Researcher: We are looking at a minibinder against a KTSC domain-containing protein from Acinetobacter. These are the two starting chains.
Target: MKSTKYDWSNVPAQINWIATDQGDIELHFTEKPYIAHDIFWCVSHEAFLVAMHSPSQFRGNWKDSLEQRPEEQSQ
Starting binder: QNFIPTEAVKKGLSFLYDTTKEAADEGDFDVAETGLELLVQVFLAASLPENKRLALEAVEKAAEYIEKAKQ

Co-folded model of the target and the binder:
């Protein structure tokens, strides 16, 4: 039973938001990103994007890819 | 191994680079500068040396392309 867009179990605690850009890069943020120019996932400060990898776990429309860290983070 | 992270990152960087270049060609420098900024952020966030090298190459090429397009 899947209840999240991403697997948070090994994601460092400082990362609170994950999104997937159009190039299938999974982007890990400390602060909430926004969509800029209808094209990019952006943050207001460069330090807020702290990790990335590809391919992303998310399959679907990249604009729907944003997820906040779930409150149930035990284990 | 189940995937090749560097190849996947290379494909992802192509989106950012190609979009930046297209924006510069159209004179949309707000979009182009945003794309360049994101390439820099990806470079900073990448941990594997090969991924950092690929991102840096994209930054350098995008910056040069934007500068040329403004002339």
């Amino acid at each position: 039973m899947k209840s999240t867009k991403y697997d948070w179990s090994n994601v460092p605690a400082q990362i609170n938001w994950i999104a997937t850009d159009q190039g299938d890069i999974e982007l890990h943020f400390t602060e909430k990103p926004y969509i800029a120019h209808d094209i990019f996932w952006c943050v207001s400060h460069e330090a807020f994007l702290v990790a990335m990898h590809s391919p992303s776990q998310f399959r679907g429309n990249w604009k729907d890819s944003l997820e906040q860290r779930p409150e149930e983070q035990s284990q | 191994q189940n995937f090749i992270p560097t190849e996947a990152v290379k494909k992802g960087l192509s989106f950012l680079y190609d979009t930046t270049k297209e924006a510069a060609d159209e004179g949309d420098f707000d979009v182009a500068e945003t794309g360049l900024e994101l390439l820099v952020q990806v470079f900073l966030a990448a941990s594997l040396p090969e991924n950092k090298r690929l991102a840096l190459e994209a930054v350098e090429k995008a910056a040069e392309y934007i500068e040329k397009a403004k002339q």
How does the starting design sit?

Modeller: Two binder helices lie across the target. On helix 1, Phe15, Leu16 and Thr19 rest against target Phe40, and Val9 covers target Met52. Ala8 reaches target Ser54, with a hydrogen bond from its own backbone. On helix 2, Val31, Thr34 and Leu38 close over the other side of Phe40, and Thr34 also hydrogen-bonds to target His37. Further along, Gln41 lies against target Glu46, Val42 against Met52, and Ala45 against Leu49 and Ala51. So the modelled site is a greasy patch centred on Phe40, with polar and charged residues around it. Everything we say about binding here comes out of a computation; none of it has been measured at the bench.

Researcher: Trial 1 is Leu13Val, on helix 1. What does trimming that side chain do?

Modeller: It is predicted to leave the stability of the complex about where it was, so the starting design remains the current lead. Leu13 only grazes target Ile25, and Val13 has no lasting contact at all. The binder shifts a little: Ala8 gives up its backbone hydrogen bond to Ser54 and settles on Met52 and His53, while Lys11 moves onto Ile25. Ala45 loses Ala51. A likely reason for the flat result is that Leu13 contributes little to the interface in the first place.

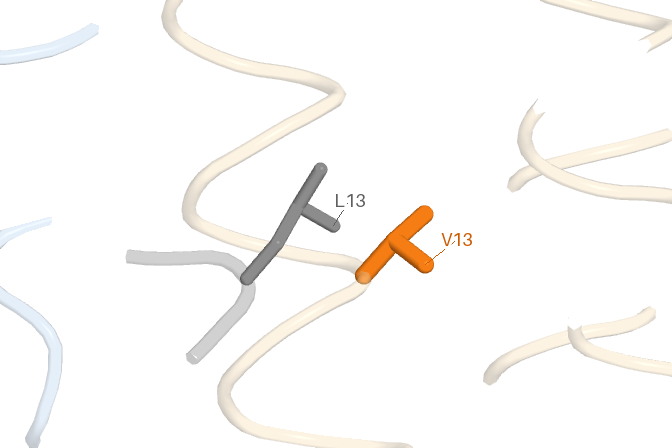
Close-up of Leu13Val, with the old side chain in gray and the new one in orange; no target residue, which would be blue, is close enough to be drawn. Here and below, any dashes link polar atoms that lie close in one sampled model; the discussion ignores those that don't recur across predictions.

Researcher: Trial 2 goes to the start of helix 2: Asp30Gln, a charged side chain for a neutral, longer one.

Modeller: No real change in stability is predicted, and the current lead stays. Asp30 touches target His37 only lightly, and so does Gln30. Elsewhere, Asn2 and Ile4 pick up contacts with target Val50, Ala51 and Met52, while Ala8 loses its backbone hydrogen bond to Ser54 and Ala45 loses Ala51. Since neither side chain engages His37 firmly, the charge probably matters little here.

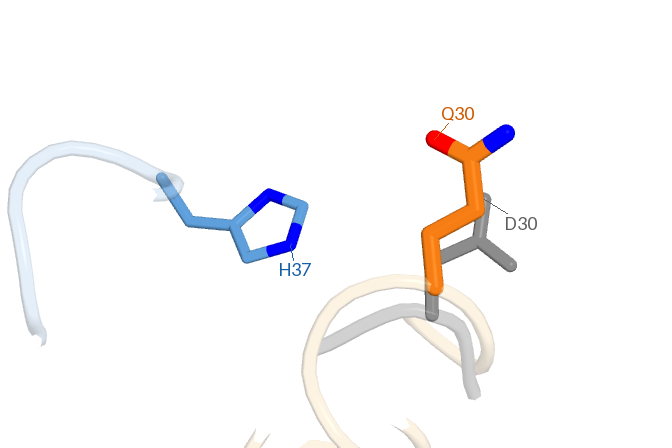
Close-up of Asp30Gln beside target His37.

Researcher: Trial 3 is Gly12Arg, on the face of helix 1 near target Gly23 and Ile25. Glycine has no side chain; arginine is long and positively charged.

Modeller: This change is predicted to stabilize the complex, by a plain margin, and Gly12Arg is carried forward in the current lead. Gly12 has only faint contact with Gly23 and Ile25. Arg12 forms a salt bridge with target Asp21 and lies along Ile25, Leu27 and Met52. Ala8 also moves from Ser54 to Met52 and His53, much as it does with Leu13Val, where stability hardly moves. That makes the arginine's own contacts the likelier source of the gain: opposite charges meet, and the long chain covers greasy surface on the way.

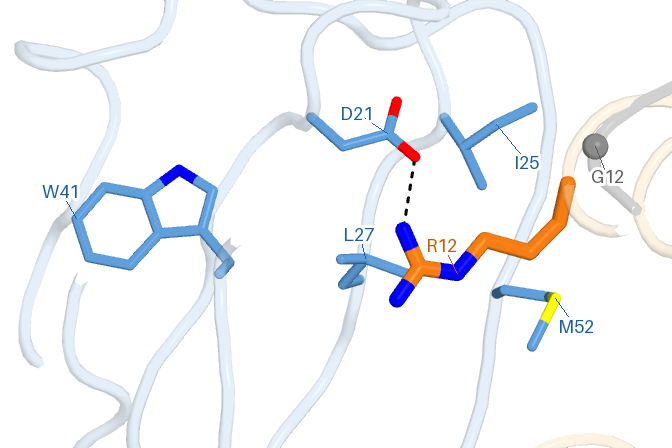
Close-up of Gly12Arg with target Asp21, Ile25, Leu27, Trp41 and Met52.

Researcher: Trial 4 stays at that position: Arg12Val. It separates the greasy contact from the charge.

Modeller: It is predicted to destabilize the complex severely, so Arg12 stays. Val12 still rests on Ile25 and Met52, but the salt bridge to Asp21 is gone and so is the contact with Leu27. The inference is that greasy contact alone cannot stand in for a positive charge facing Asp21.

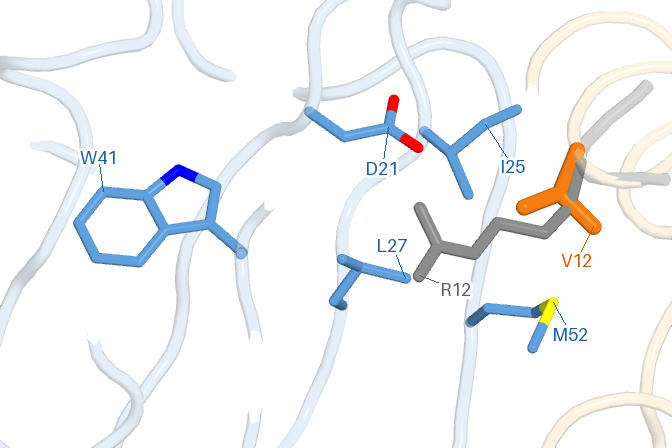
Close-up of Arg12Val with target Asp21, Ile25, Leu27, Trp41 and Met52.

Researcher: Trial 5 is next door, Lys11Tyr. In the current lead, what does Lys11 do, and what does tyrosine do instead?

Modeller: The change is predicted to destabilize the complex, and the current lead keeps its lysine. Lys11 lies on target Ile25 and hydrogen-bonds to Ser54. Tyr11 keeps the Ile25 contact but not the hydrogen bond, and neighbouring Arg12 loses its own hold on Ile25. Losing that polar link to Ser54 is a reasonable explanation, though the disturbance to Arg12 may also count.

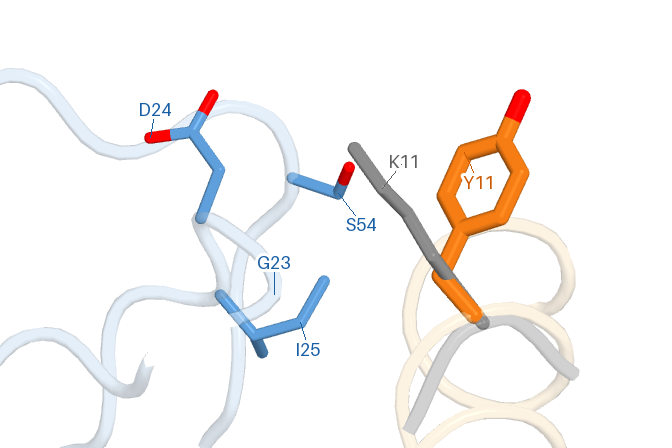
Close-up of Lys11Tyr with target Gly23, Asp24, Ile25 and Ser54.

Researcher: Trial 6 is Ala8Gln, nearer the start of helix 1. Glutamine is larger and can hydrogen-bond through its side chain.

Modeller: A severe loss of stability is predicted, and Ala8 stays. In the current lead, Ala8 fits against target Met52 and His53. Gln8 leaves both and turns to Ser54, where its side chain hydrogen-bonds to the target's backbone. The new bond evidently doesn't pay for the change; probably a small, nonpolar residue suits the spot beside Met52 better than a long polar one.

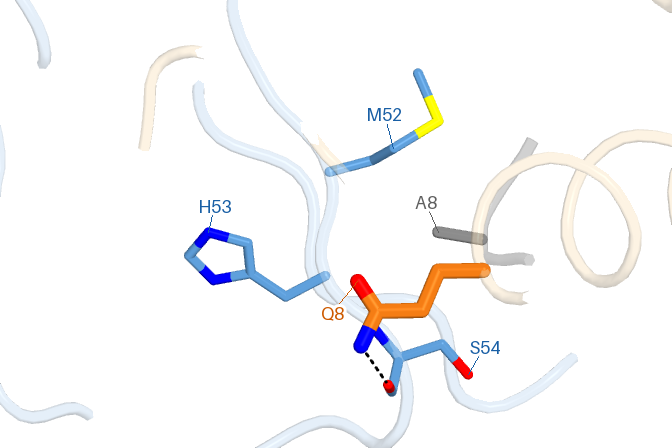
Close-up of Ala8Gln with target Met52, His53 and Ser54.

Researcher: Trial 7 puts the largest side chain in place of the smallest: Gly35Trp, on helix 2 near Phe40.

Modeller: The change is predicted to destabilize the complex strongly, and the current lead is unchanged. Gly35 just brushes target Phe40. With Trp35 the model no longer settles on a trustworthy placement of the binder, so its contacts can't be read. Sheer size is the likely trouble, since glycine leaves the helix close to the target with little room to spare.

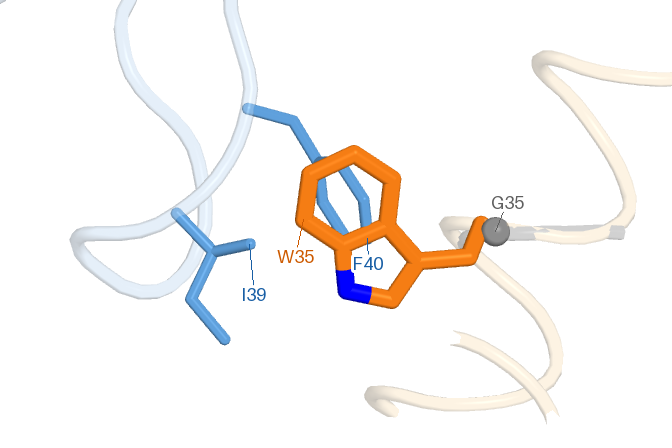
Close-up of Gly35Trp, laid onto the earlier pose, with target Ile39 and Phe40.

Researcher: Trial 8 is Leu16Phe, an aromatic ring facing the aromatic ring of Phe40.

Modeller: It is predicted to destabilize the complex by a wide margin, so Leu16 remains. Both Leu16 and Phe16 sit on Phe40, and Thr19 even gains Ile39. But Val31, across on helix 2, loses Phe40. Perhaps the bulkier ring crowds a space that leucine shares comfortably with its neighbours.

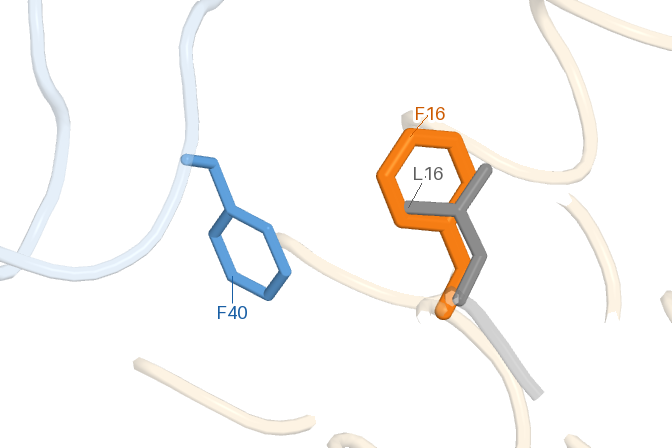
Close-up of Leu16Phe with target Phe40.

Researcher: Trial 9 is Leu38Ile on helix 2, the same atoms in a different branching pattern.

Modeller: Stability is predicted to fall, and the current lead holds. Leu38 touches target Phe40 and Cys42, and Ile38 touches the same two. The contacts don't explain the drop; all one can say is that the shape of the side chain seems to matter here, not just its greasiness.

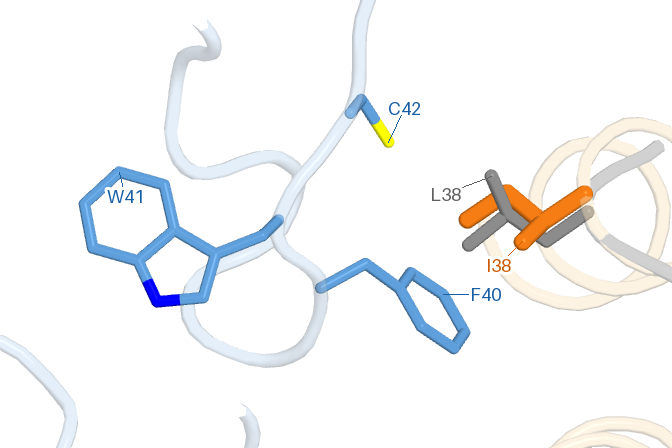
Close-up of Leu38Ile with target Phe40, Trp41 and Cys42.

Researcher: Trial 10 is Ala45Pro, towards the far end of helix 2, by target Leu49.

Modeller: This one is predicted to destabilize the complex, and Ala45 is kept. Ala45 has only a light touch on Leu49, while Pro45 rests on both Leu49 and Val50. More contact, then, yet a poorer prediction. Proline fits badly inside a helix, so the cost may well fall on the binder's own shape.

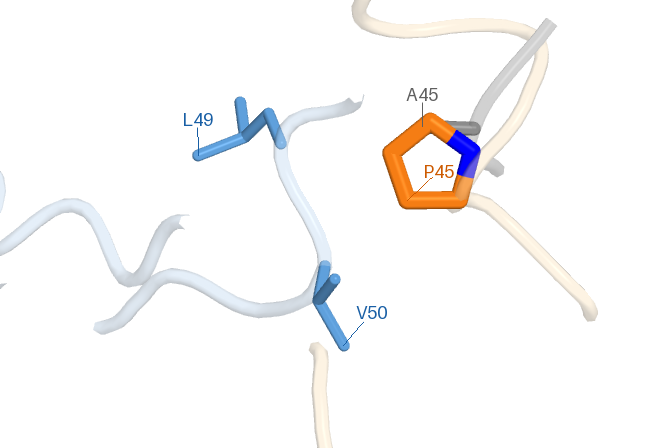
Close-up of Ala45Pro with target Leu49 and Val50.

Researcher: Trial 11 is Val31Asn, a polar side chain of similar size, close to His37 and Phe40.

Modeller: It is predicted to destabilize the complex heavily, so the valine stays. Val31 covers target His37, Ile39 and Phe40. Asn31 gains a hydrogen bond to His37 and keeps Ile39, but lets go of Phe40. Putting a polar group in a greasy pocket probably costs more than the one hydrogen bond returns.

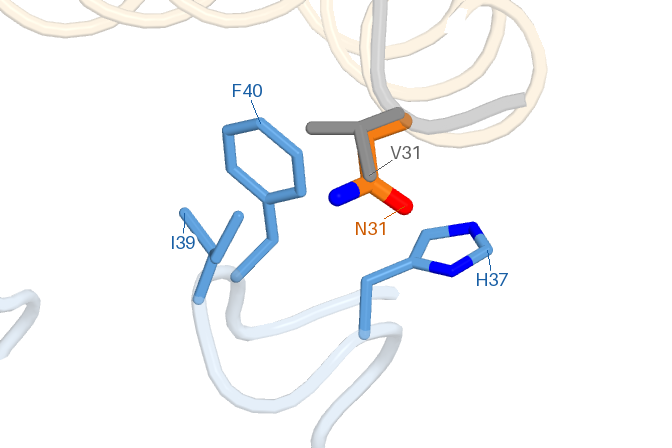
Close-up of Val31Asn with target His37, Ile39 and Phe40.

Researcher: Trial 12 is Gln41Trp, where helix 2 passes target Glu46.

Modeller: The complex is predicted to be less stable, and the current lead keeps Gln41. The glutamine lies against Glu46 alone; Trp41 spreads over His45, Glu46, Ala47 and Phe48 of the target. The wider contact brings no predicted benefit, possibly because so large a side chain is hard to accommodate there.

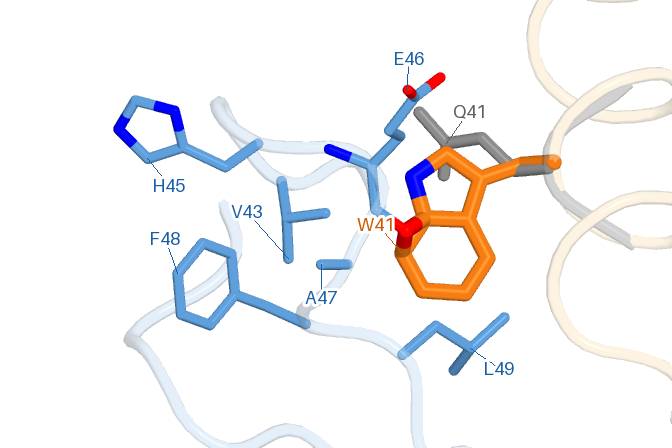
Close-up of Gln41Trp with target Val43, His45, Glu46, Ala47, Phe48 and Leu49.

Researcher: Trial 13 tries a small greasy residue at the same place, Gln41Val.

Modeller: Predicted stability is essentially the same, so nothing is carried forward. Val41 stays on Glu46 and adds Leu49. Asn2 gains Val50, while Arg12 loses Ile25. Together with the tryptophan result, this suggests that the position tolerates a modest side chain, polar or not, better than a very bulky one.

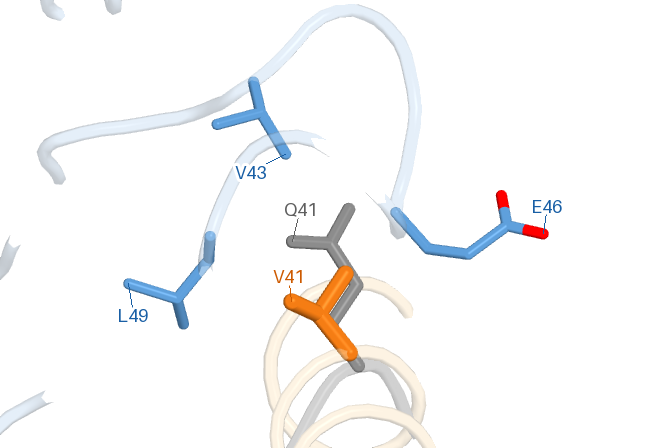
Close-up of Gln41Val with target Val43, Glu46 and Leu49.

Researcher: Trial 14 moves to the loop before helix 1: Phe3Pro.

Modeller: No meaningful shift in stability is predicted, and the current lead stands. Phe3 only skims target His53, and Pro3 has no steady contact with the target. Losing so faint a touch would be expected to matter little.

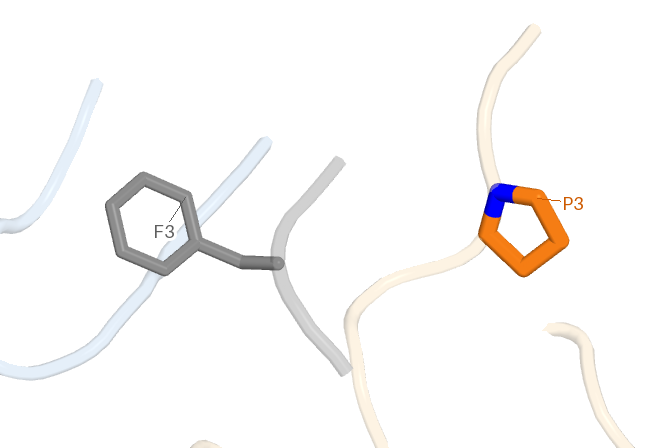
Close-up of Phe3Pro, with the old binder laid onto the new pose; no target residue is close enough to be drawn.

Researcher: Trial 15 is at the same position, Phe3Ser, small and polar this time.

Modeller: It is predicted to stabilize the complex plainly, and Phe3Ser joins Gly12Arg in the current lead. Yet Ser3, like Pro3, has no steady contact with the target, so the contacts don't account for the gain. A small polar residue may simply be more at ease than a large greasy one in a loop that hardly meets the target. Proline removes the ring too, without the benefit, so losing the ring is not enough by itself.

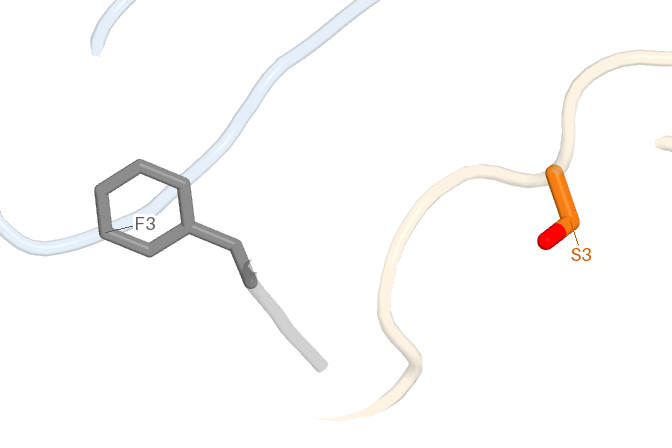
Close-up of Phe3Ser, with the old binder laid onto the new pose; no target residue is close enough to be drawn.

Researcher: Trial 16 is Leu48Glu, in the loop after helix 2.

Modeller: The change is predicted to destabilize the complex, and Leu48 stays. Neither Leu48 nor Glu48 has a steady contact with the target, so the interface offers no explanation. The leucine may help the binder hold its own shape, but the contacts can't confirm that.

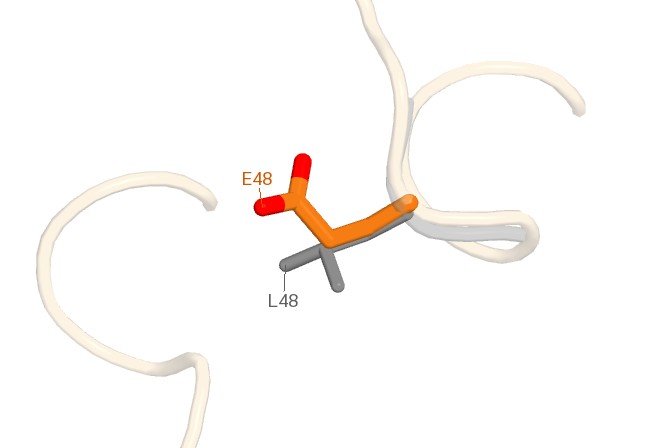
Close-up of Leu48Glu; no target residue is close enough to be drawn.

Researcher: Trial 17 returns to Lys11 with Lys11Thr, a shorter, uncharged side chain.

Modeller: This is predicted to destabilize the complex, and the lysine is kept. Thr11 still touches target Ile25 but lacks the hydrogen bond to Ser54. Tyr11 shows the same pattern, which strengthens the inference that the link to Ser54 is worth keeping.

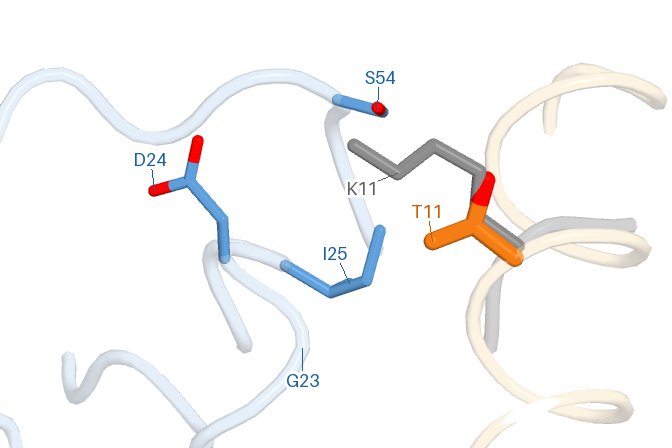
Close-up of Lys11Thr with target Gly23, Asp24, Ile25 and Ser54.

Researcher: So where does the design end up?

Modeller: The overall best is the starting design with two changes, Gly12Arg and Phe3Ser. Together they are predicted to make the complex far more stable than the starting one.
Final binder: QNSIPTEAVKKRLSFLYDTTKEAADEGDFDVAETGLELLVQVFLAASLPENKRLALEAVEKAAEYIEKAKQ

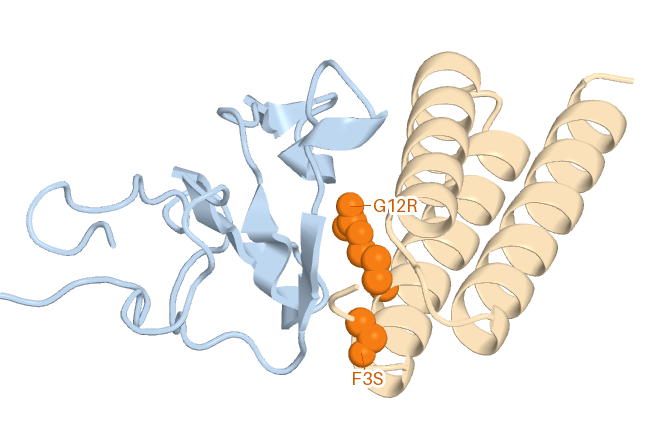
The whole final complex, with the target in pale blue, the binder in pale orange, and the side chains that differ from the start as orange spheres.

Researcher: What does this target want from a binder?

Modeller: The predictions favor a greasy core around target Phe40, built from Leu16, Val31 and Leu38. Each is sensitive: a bulkier ring at 16, a polar group at 31 and even a reshaped side chain at 38 all do worse. Phe15, Thr19 and Thr34 also line this patch, but no trial tests them.

Around that core, the predictions favor a positive charge at position 12 facing Asp21, on a chain long enough to lie across Leu27 and Met52. Valine there does far worse. At position 11 they favor lysine, which both touches Ile25 and hydrogen-bonds to Ser54. Position 8 seems to want something small and nonpolar beside Met52 and His53, and position 35 something tiny.

What to avoid is tryptophan at 35 or 41, proline within helix 2 at 45, and the assumption that more contacts or an extra hydrogen bond must help; Ala8Gln, Val31Asn, Ala45Pro and Gln41Trp all argue against it. Positions away from the interface deserve attention too: serine at 3 helps and glutamate at 48 hurts, for reasons the contacts leave open.